Client: My target is a phage tail protein from Pseudomonas, possibly a single domain of it: MAISINYAQSTSTGTITVGGTGAAPNTVLNLQQANTGYLYGQMTSSYDGSFAGTFAGIPSGTRQDLAIYDITISRYTPYYYVDVR

My starting binder is a nanobody of 121 residues: QVQLVESGGGLVQAGGSLRLSCAASGFTFKYYDMRWYRQAPGKEREWVAAIDPLGRSTYYADSVKGRFTISRDNAKNTVYLQMNSLKPEDTAVYYCNVFVLRRGRGSAEYWGQGTQVTVSA

The predicted pose of the binder on its target:
């Protein structure tokens, strides 16, 4: 199963909520800005390889390309973009 | 351009210790996981250890757990592998490795040239 971001949305100023599937179980995942590599934060996948997290400090009023790295499988998701409030 | 340069390899007696270094350049080191791999003669390259960008989460292959420690110094753009209680089976070329995000292209994988570790019985 390939790791993927299934949704990303911005429900308040400078925040993004992301979720997806296909991660290794119980592993650290890095949320990064795909064009620069900037690390927005980390989350931990569930036992079934699903993941979700909410992150602040994202430049509001911008379009962000996102990628998530799974340290265990050593793979990035495809890029997924979101308009940030 | 991304460069990874390993150093610190050498010849050591079984039970001894070595500390490997990997100097990184050409990308913002503190944003990325770093990994060590090794390749013994006639064998496939195998993963050894990984460390997250902040140095908080570390991961090891079963064969090295308790003997090897991965660490990083983000101020020096360097990742380390402290190898203790070395065994002849640890003899290999050791490589550091990173996946770096590229504008519009997805990620790209980079390897160093490797450093030889030889453990004599």
């Amino acid at each position: 199963m390939a790791i993927s971001i299934n949704y990303a949305q911005s429900t308040s100023t400078g925040t993004i909520t992301v979720g997806g599937t296909g991660a290794a179980p119980n592993t650290v995942l890095n949320l990064q800005q795909a064009n620069t590599g900037y690390l927005y934060g980390q989350m931990t996948s569930s036992y079934d390889g699903s993941f979700a997290g909410t992150f602040a400090g994202i430049p509001s009023g911008t379009r962000q390309d996102l990628a998530i790295y799974d340290i265990t499988i050593s793979r990035y998701t495809p890029y997924y973009y979101v308009d940030v409030r | 351009q991304v460069q990874l340069v390993e150093s610190g390899g050498g010849l050591v007696q079984a039970g001894g210790s070595l500390r490997l270094s990997c100097a990184a350049s050409g990308f913002t080191f503190k944003y990325y996981d770093m990994r060590w791999y090794r390749q013994a003669p006639g064998k496939e390259r195998e993963w050894v250890a990984a460390i997250d960008p902040l140095g908080r989460s570390t991961y090891y292959a079963d064969s090295v757990k308790g003997r090897f420690t991965i660490s990083r110094d983000n101020a020096k753009n360097t990742v380390y592998l402290q190898m203790n209680s070395l065994k002849p089976e640890d003899t290999a070329v050791y490589y550091c490795n990173v996946f770096v995000l590229r504008r519009g292209r997805g990620s790209a994988e980079y390897w160093g040239q490797g450093t030889q570790v030889t453990v004599s019985a």

Where does it sit on the target?

Consultant: It covers a patch of strands and adjoining loops. In the binder's CDR1, Y31, D33 and R35 hydrogen bond to target Q32, N30 and Y69, respectively. CDR2 meets target N30, L39, Q42 and I71, while CDR3 lies against target Q32, A34, Y69, Y76 and Y79. Numbering is sequential along each chain, with no antibody scheme. All structures and binding effects here are computed predictions, not laboratory measurements. Each variant is compared with its parent, the best design so far.

Client: Is it true that the P53R variant binds more poorly than the starting design?

Consultant: Yes, it is predicted to bind far more poorly. P53 in CDR2 rests against target N30 and L39, and with arginine the binder has no reliable placement. A compact, rigid ring probably suits this spot better than a long, charged chain.

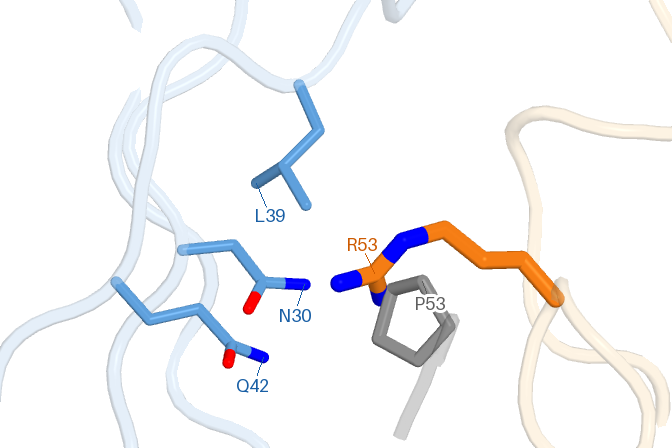
P53R beside target N30, L39 and Q42, with the old side chain in gray, the new one in orange and target residues in blue. These views use one predicted model apiece and draw its polar contacts as dashes; the discussion ignores those that don't recur across predictions.

Client: How would R102P change the binder's engagement with the target?

Consultant: It greatly weakens predicted engagement. The backbone of R102 in CDR3 hydrogen bonds to target Y79, whereas the proline variant yields no trustworthy complex. Proline restricts backbone angles and lacks an amide hydrogen, so it may distort the loop.

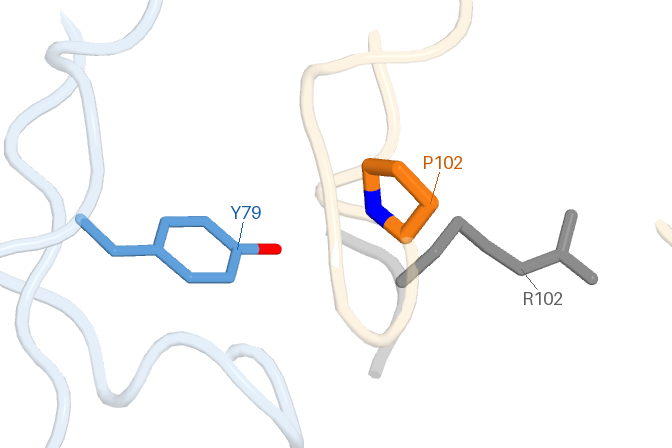
R102P beside target Y79.

Client: Does the Y59P variant lose or gain affinity?

Consultant: It gains a great deal of predicted affinity and becomes the parent. Both tyrosine and proline at this CDR2 position lie against target I71, but new contacts appear nearby: binder L54 with target Q42, and binder S57 with target V28. The smaller, stiffer residue may let CDR2 settle closer to the strands.

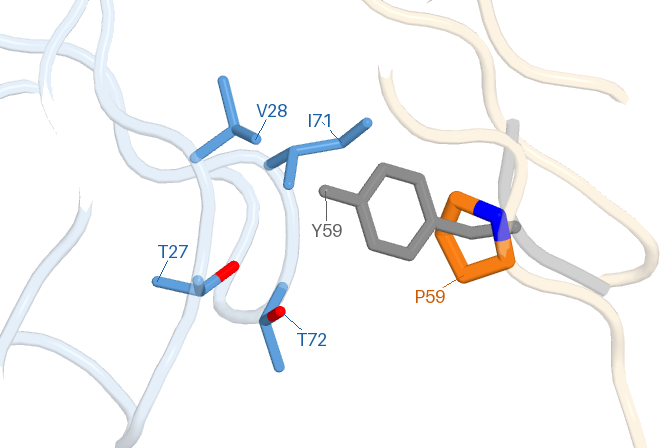
Y59P with target T27, V28, I71 and T72.

Client: Is the L101I variant worse at binding than this new parent?

Consultant: Yes, it is predicted to be much worse. L101 in CDR3 nestles among target Q32, A34, A67, Y76 and Y79. Isoleucine picks up target G37 but gives up A67 and Y79, and binder R35 loses target S74. The two side chains are similarly hydrophobic, so shape is the likely cause: isoleucine branches nearer the backbone.

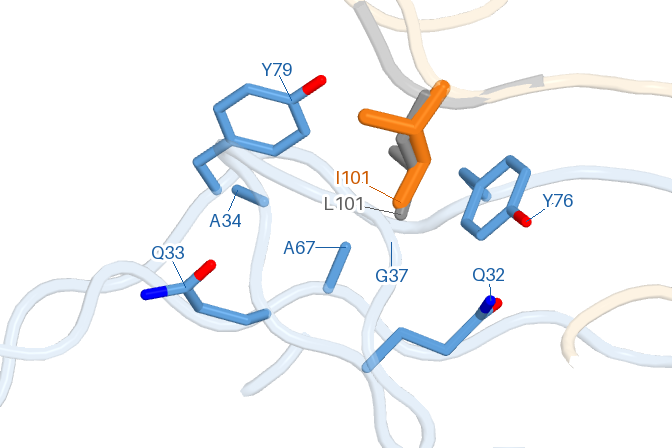
L101I among target Q32, A34, G37, A67, Y76 and Y79.

Client: State how the S107R replacement alters the interaction.

Consultant: The modelled interaction is sharply diminished. Serine and arginine at this CDR3 position both contact target Y76, so the contacts do not explain the drop. Extra bulk or positive charge may be unwelcome here.

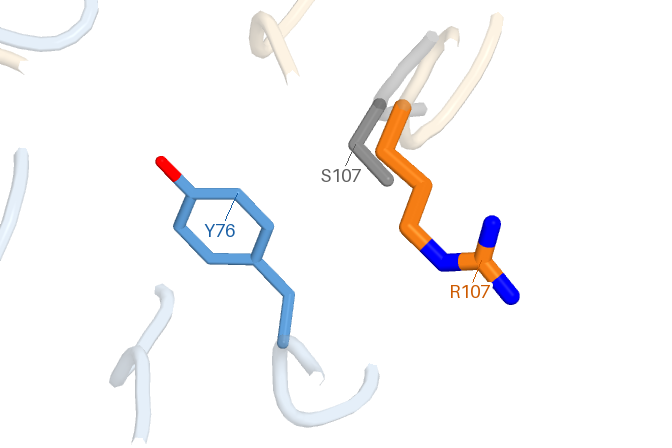
S107R next to target Y76.

Client: Does R35Y tend to improve or spoil binding?

Consultant: It is predicted to spoil it badly. R35 in CDR1 hydrogen bonds to target Y69 and leans on S74; with tyrosine, no dependable binding arrangement emerges. A rigid ring probably cannot reproduce arginine's flexible reach and hydrogen bond donors.

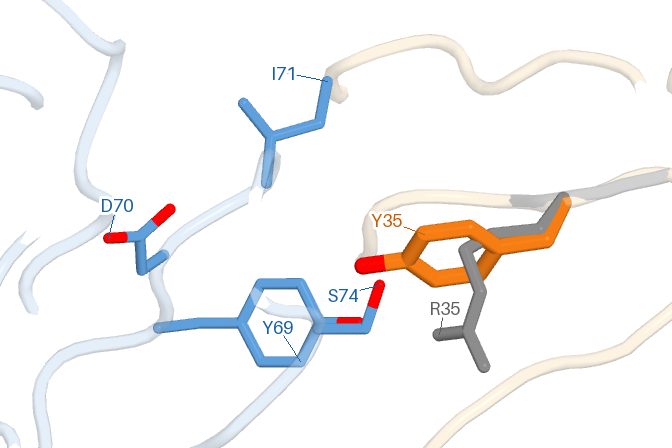
R35Y laid onto the parent's pose, with target Y69, D70, I71 and S74.

Client: Is it true that the Y31Q variant binds more poorly than the parent?

Consultant: Yes, far more poorly in the prediction. Y31 in CDR1 lies across target G37, Y38 and L39, while its backbone hydrogen bonds to target Q32. The glutamine variant cannot be placed with confidence. Glutamine could in principle make the same backbone bond, which suggests that the missing ring is the problem.

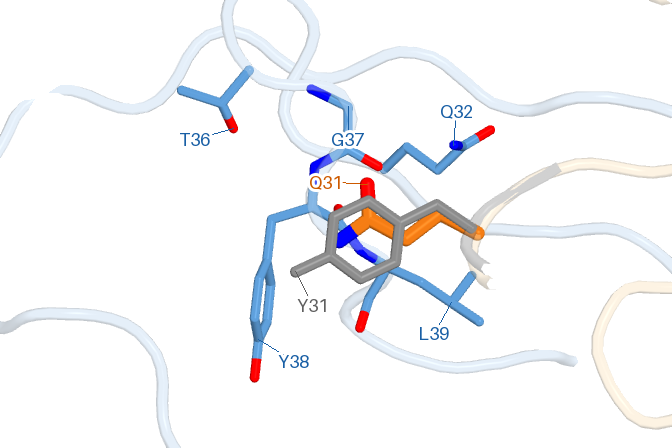
Y31Q laid onto the parent's pose, with target Q32, G37, Y38 and L39.

Client: How would K30T change engagement?

Consultant: It weakens predicted engagement. Lysine and threonine at this CDR1 position both only graze target L39, and binder L101 even adds a contact with target G37. The contacts leave this loss unexplained.

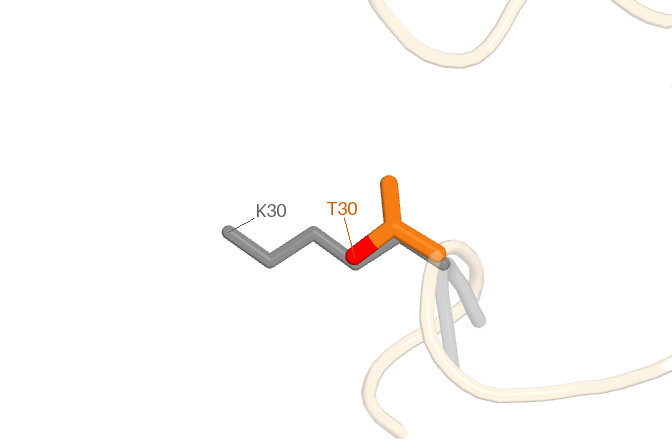
K30T, with no target residue near enough to be drawn.

Client: Does the R103G variant lose or gain affinity?

Consultant: It gains predicted affinity, so R103G joins Y59P in the parent. R103 in CDR3 merely brushes target N35. Glycine hydrogen bonds through its backbone to both the backbone of target A34 and to target Y79, while binder G106 gives up its own bond to Y79. Glycine's flexibility may help the loop turn its backbone toward the target.

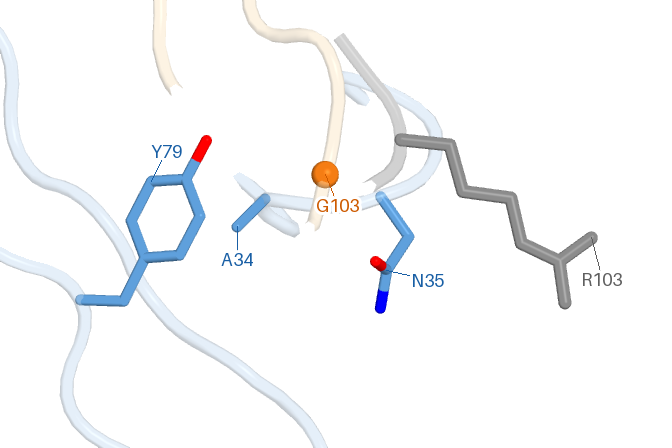
R103G with target A34, N35 and Y79.

Client: On this parent, is the R102P variant worse at binding?

Consultant: Yes, it is again predicted to be far worse. R102 now only skims target A34 and Y79, yet proline still leaves the complex uncertain. Losing the earlier hydrogen bond cannot account for both results, so a constraint on CDR3's shape is the likelier reason.

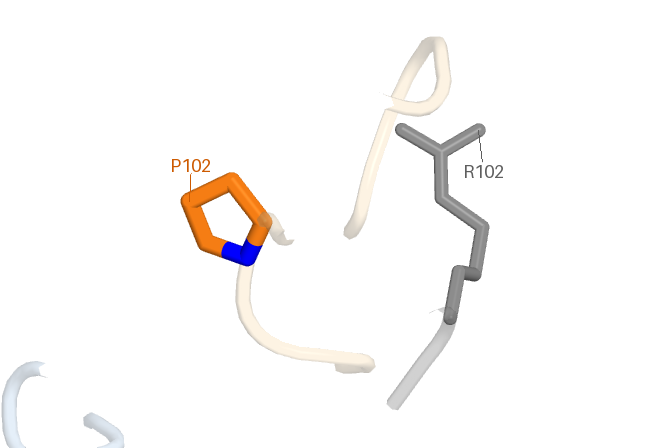
R102P laid onto the parent's pose, with no target residue near enough to be drawn.

Client: State how D33M alters the interaction.

Consultant: The computed interaction is greatly diminished. D33 in CDR1 hydrogen bonds to target N30 and sits against Y69 and I71. With methionine there is no convincing docked arrangement. The site seems to need a short polar group, which a longer, hydrophobic side chain does not supply.

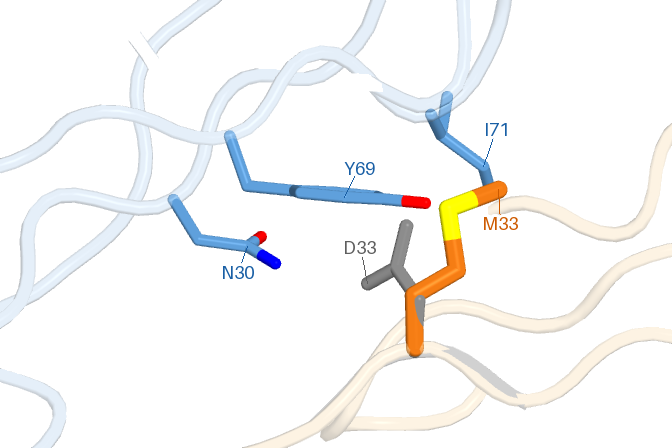
D33M laid onto the parent's pose, with target N30, Y69 and I71.

Client: Does F99D tend to improve or spoil binding?

Consultant: It improves predicted binding and is carried forward in the parent. Aspartate at this CDR3 position touches target Y69 and Y76, just as phenylalanine does, so the contacts offer no clear cause. Tyrosines carry polar hydroxyls as well as rings, and an acidic neighbour may suit them here.

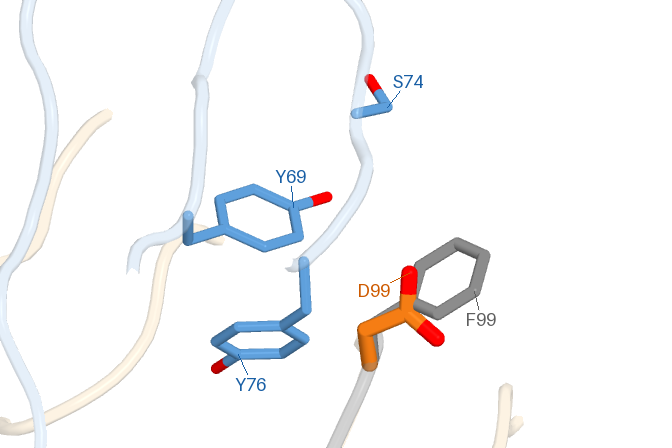
F99D with target Y69, S74 and Y76.

Client: Is it true that the Y31F variant binds more poorly than that parent?

Consultant: No, predicted binding is comparable, and the parent keeps Y31. Phenylalanine preserves the backbone bond to target Q32 and the packing against G37, Y38 and L39. Taken with Y31Q, this suggests that the aromatic ring matters and the hydroxyl is dispensable.

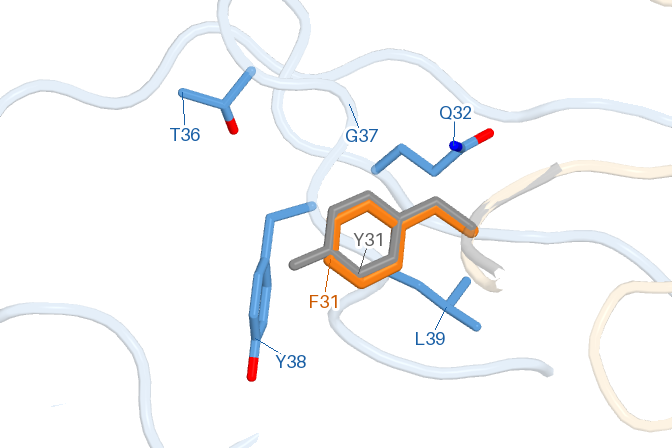
Y31F with target Q32, G37, Y38 and L39.

Client: How would D99E change engagement?

Consultant: It leaves predicted engagement about the same, so D99 stays. Glutamate keeps the contact with target Y76 but loses Y69, while binder R35 gains a hydrogen bond to target S74. These shifts may offset each other, leaving room for either acidic side chain.

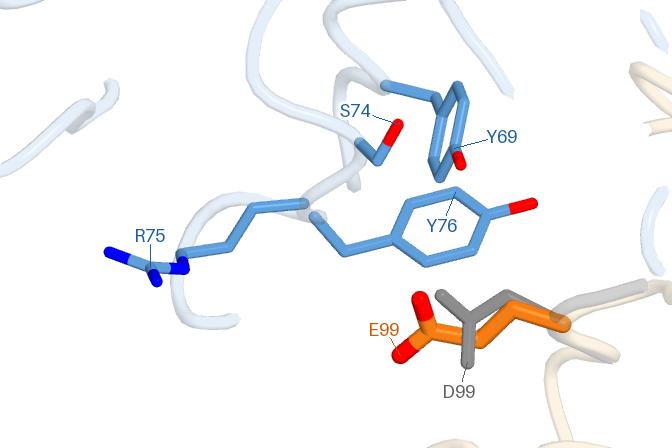
D99E with target Y69, S74, R75 and Y76.

Client: Does the I51L variant lose or gain affinity?

Consultant: Neither, by prediction, and I51 is retained. Both residues at this CDR2 position make only glancing contact with target I71, which may be why the change of shape is tolerated. Binder L54 adds a contact with target L39, without evident benefit.

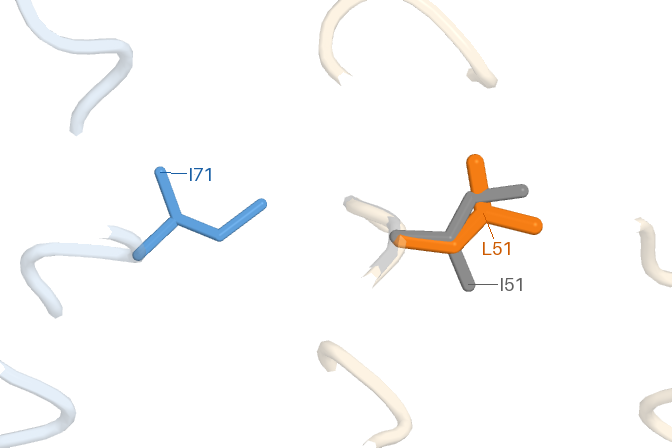
I51L near target I71.

Client: Is the G104N variant worse at binding than the parent?

Consultant: No, it is computed to be about equivalent, and the parent is unchanged. Either residue at this CDR3 position lies at the fringe of target N35 and Y79, where there seems to be space for a side chain. Binder D99 gains a hydrogen bond to target Y69, to no clear advantage.

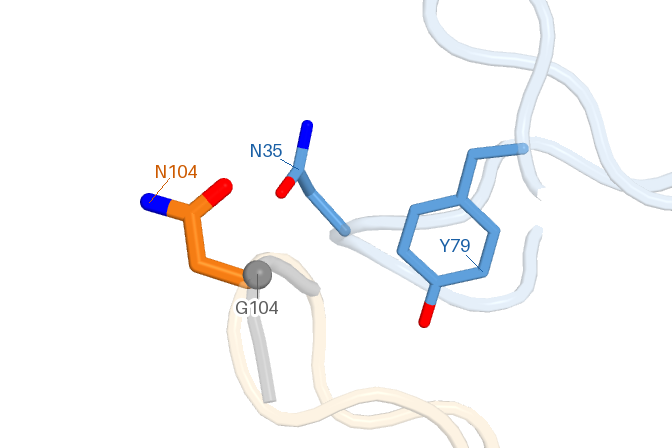
G104N near target N35 and Y79.

Client: State how G103R, which restores the starting residue, alters the interaction.

Consultant: It leaves the predicted interaction about as strong, so G103 stays. Glycine's backbone bonds to target A34 and Y79 give way to arginine lying against target N35 and bonding to it backbone to backbone. The backbone of binder G104 also bonds to N35, binder D99 bonds to target Y69, and binder L101 loses target A67. The loop appears to have an alternative fit. Since F99D has entered the parent after R103G, glycine's earlier advantage may depend on the residue at binder position 99.

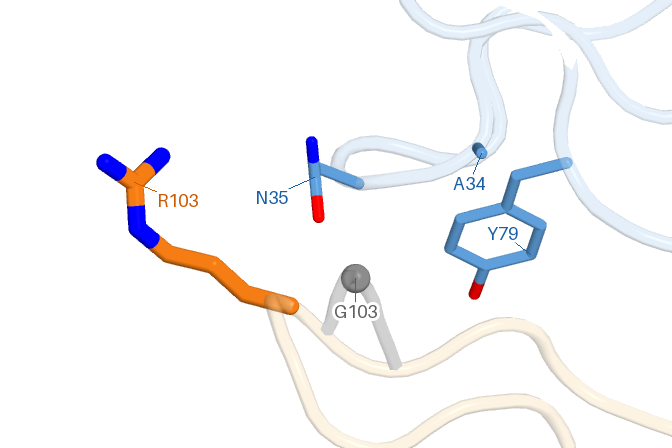
G103R with target A34, N35 and Y79.

Client: Does D52P tend to improve or spoil binding?

Consultant: It is expected to spoil it severely. D52 in CDR2 touches target V28 and hydrogen bonds to Q42, whereas proline contacts target I71 instead. Binder R56 also loses its bond to Q42, and binder S57 its contact with V28. A new bond from binder D99 to target Y69 does not make up for this. Aspartate probably helps hold this stretch of CDR2 against the strands.

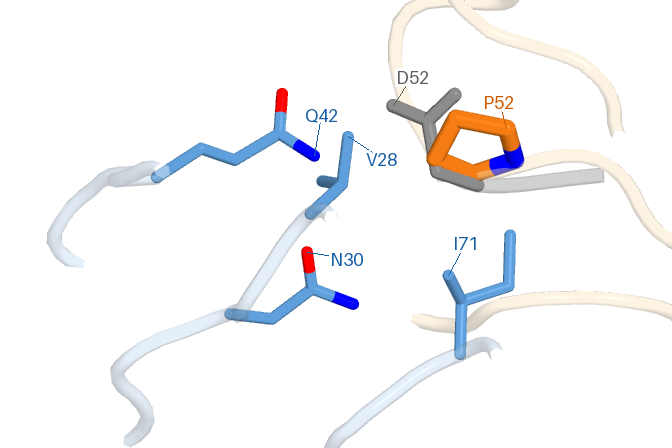
D52P with target V28, N30, Q42 and I71.

Client: Is it true that the R35Y variant of the current parent binds more poorly?

Consultant: Yes, predicted binding is again far poorer, and R35 stays. Arginine still bonds to target Y69 and touches S74, and tyrosine again leaves the binder without a credible position. The preference for arginine thus appears to survive the changes in CDR3.

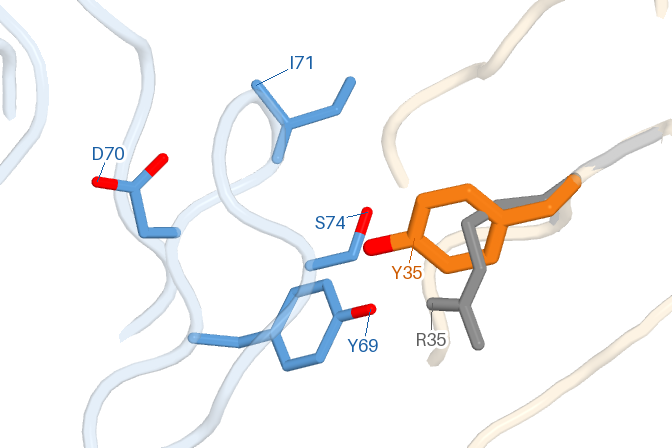
R35Y laid onto the current parent's pose, with target Y69, D70, I71 and S74.

Client: Which design comes out best overall?

Consultant: The Y59P/F99D/R103G variant, which is predicted to bind far better than the starting design and has a confidently modelled interface: QVQLVESGGGLVQAGGSLRLSCAASGFTFKYYDMRWYRQAPGKEREWVAAIDPLGRSTPYADSVKGRFTISRDNAKNTVYLQMNSLKPEDTAVYYCNVDVLRGGRGSAEYWGQGTQVTVSA

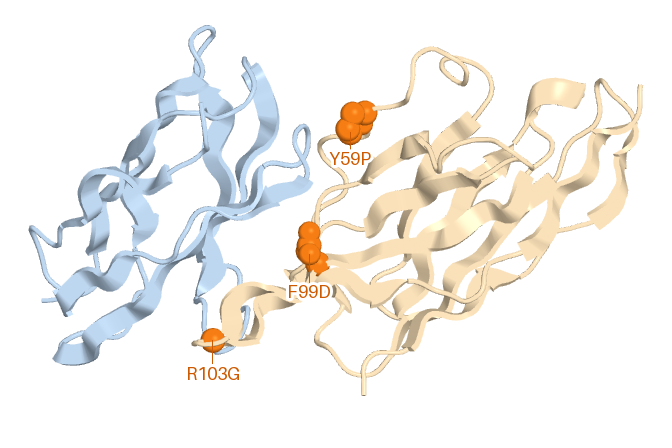
The whole final complex, with the target in pale blue, the binder in pale orange and the side chains of Y59P/F99D/R103G as orange spheres.

Client: What does this target want from a binder?

Consultant: In CDR1, the predictions favor an aromatic ring at 31 against the target's G37 to L39 loop, a short polar aspartate at 33 for target N30, and arginine at 35 reaching target Y69. In CDR2, they favor aspartate at 52 for target Q42, and compact prolines at 53 and 59 against target L39 and I71, respectively.

In CDR3, they favor an acidic residue at 99 beside target Y76, leucine at 101 among target Q32, A34, A67, Y76 and Y79, and a small serine at 107. Position 103 offers backbone hydrogen bonds to the target's A34 and N35 loop, with glycine or arginine serving once D99 is present. Peripheral binder positions 51 and 104 tolerate leucine and asparagine, respectively, although lysine is preferred to threonine at 30.

The predictions argue against proline at binder positions 52 and 102, arginine at 53 and 107, isoleucine at 101, removing the ring at 31, and trading the hydrogen bonding side chains at 33 and 35 for methionine and tyrosine.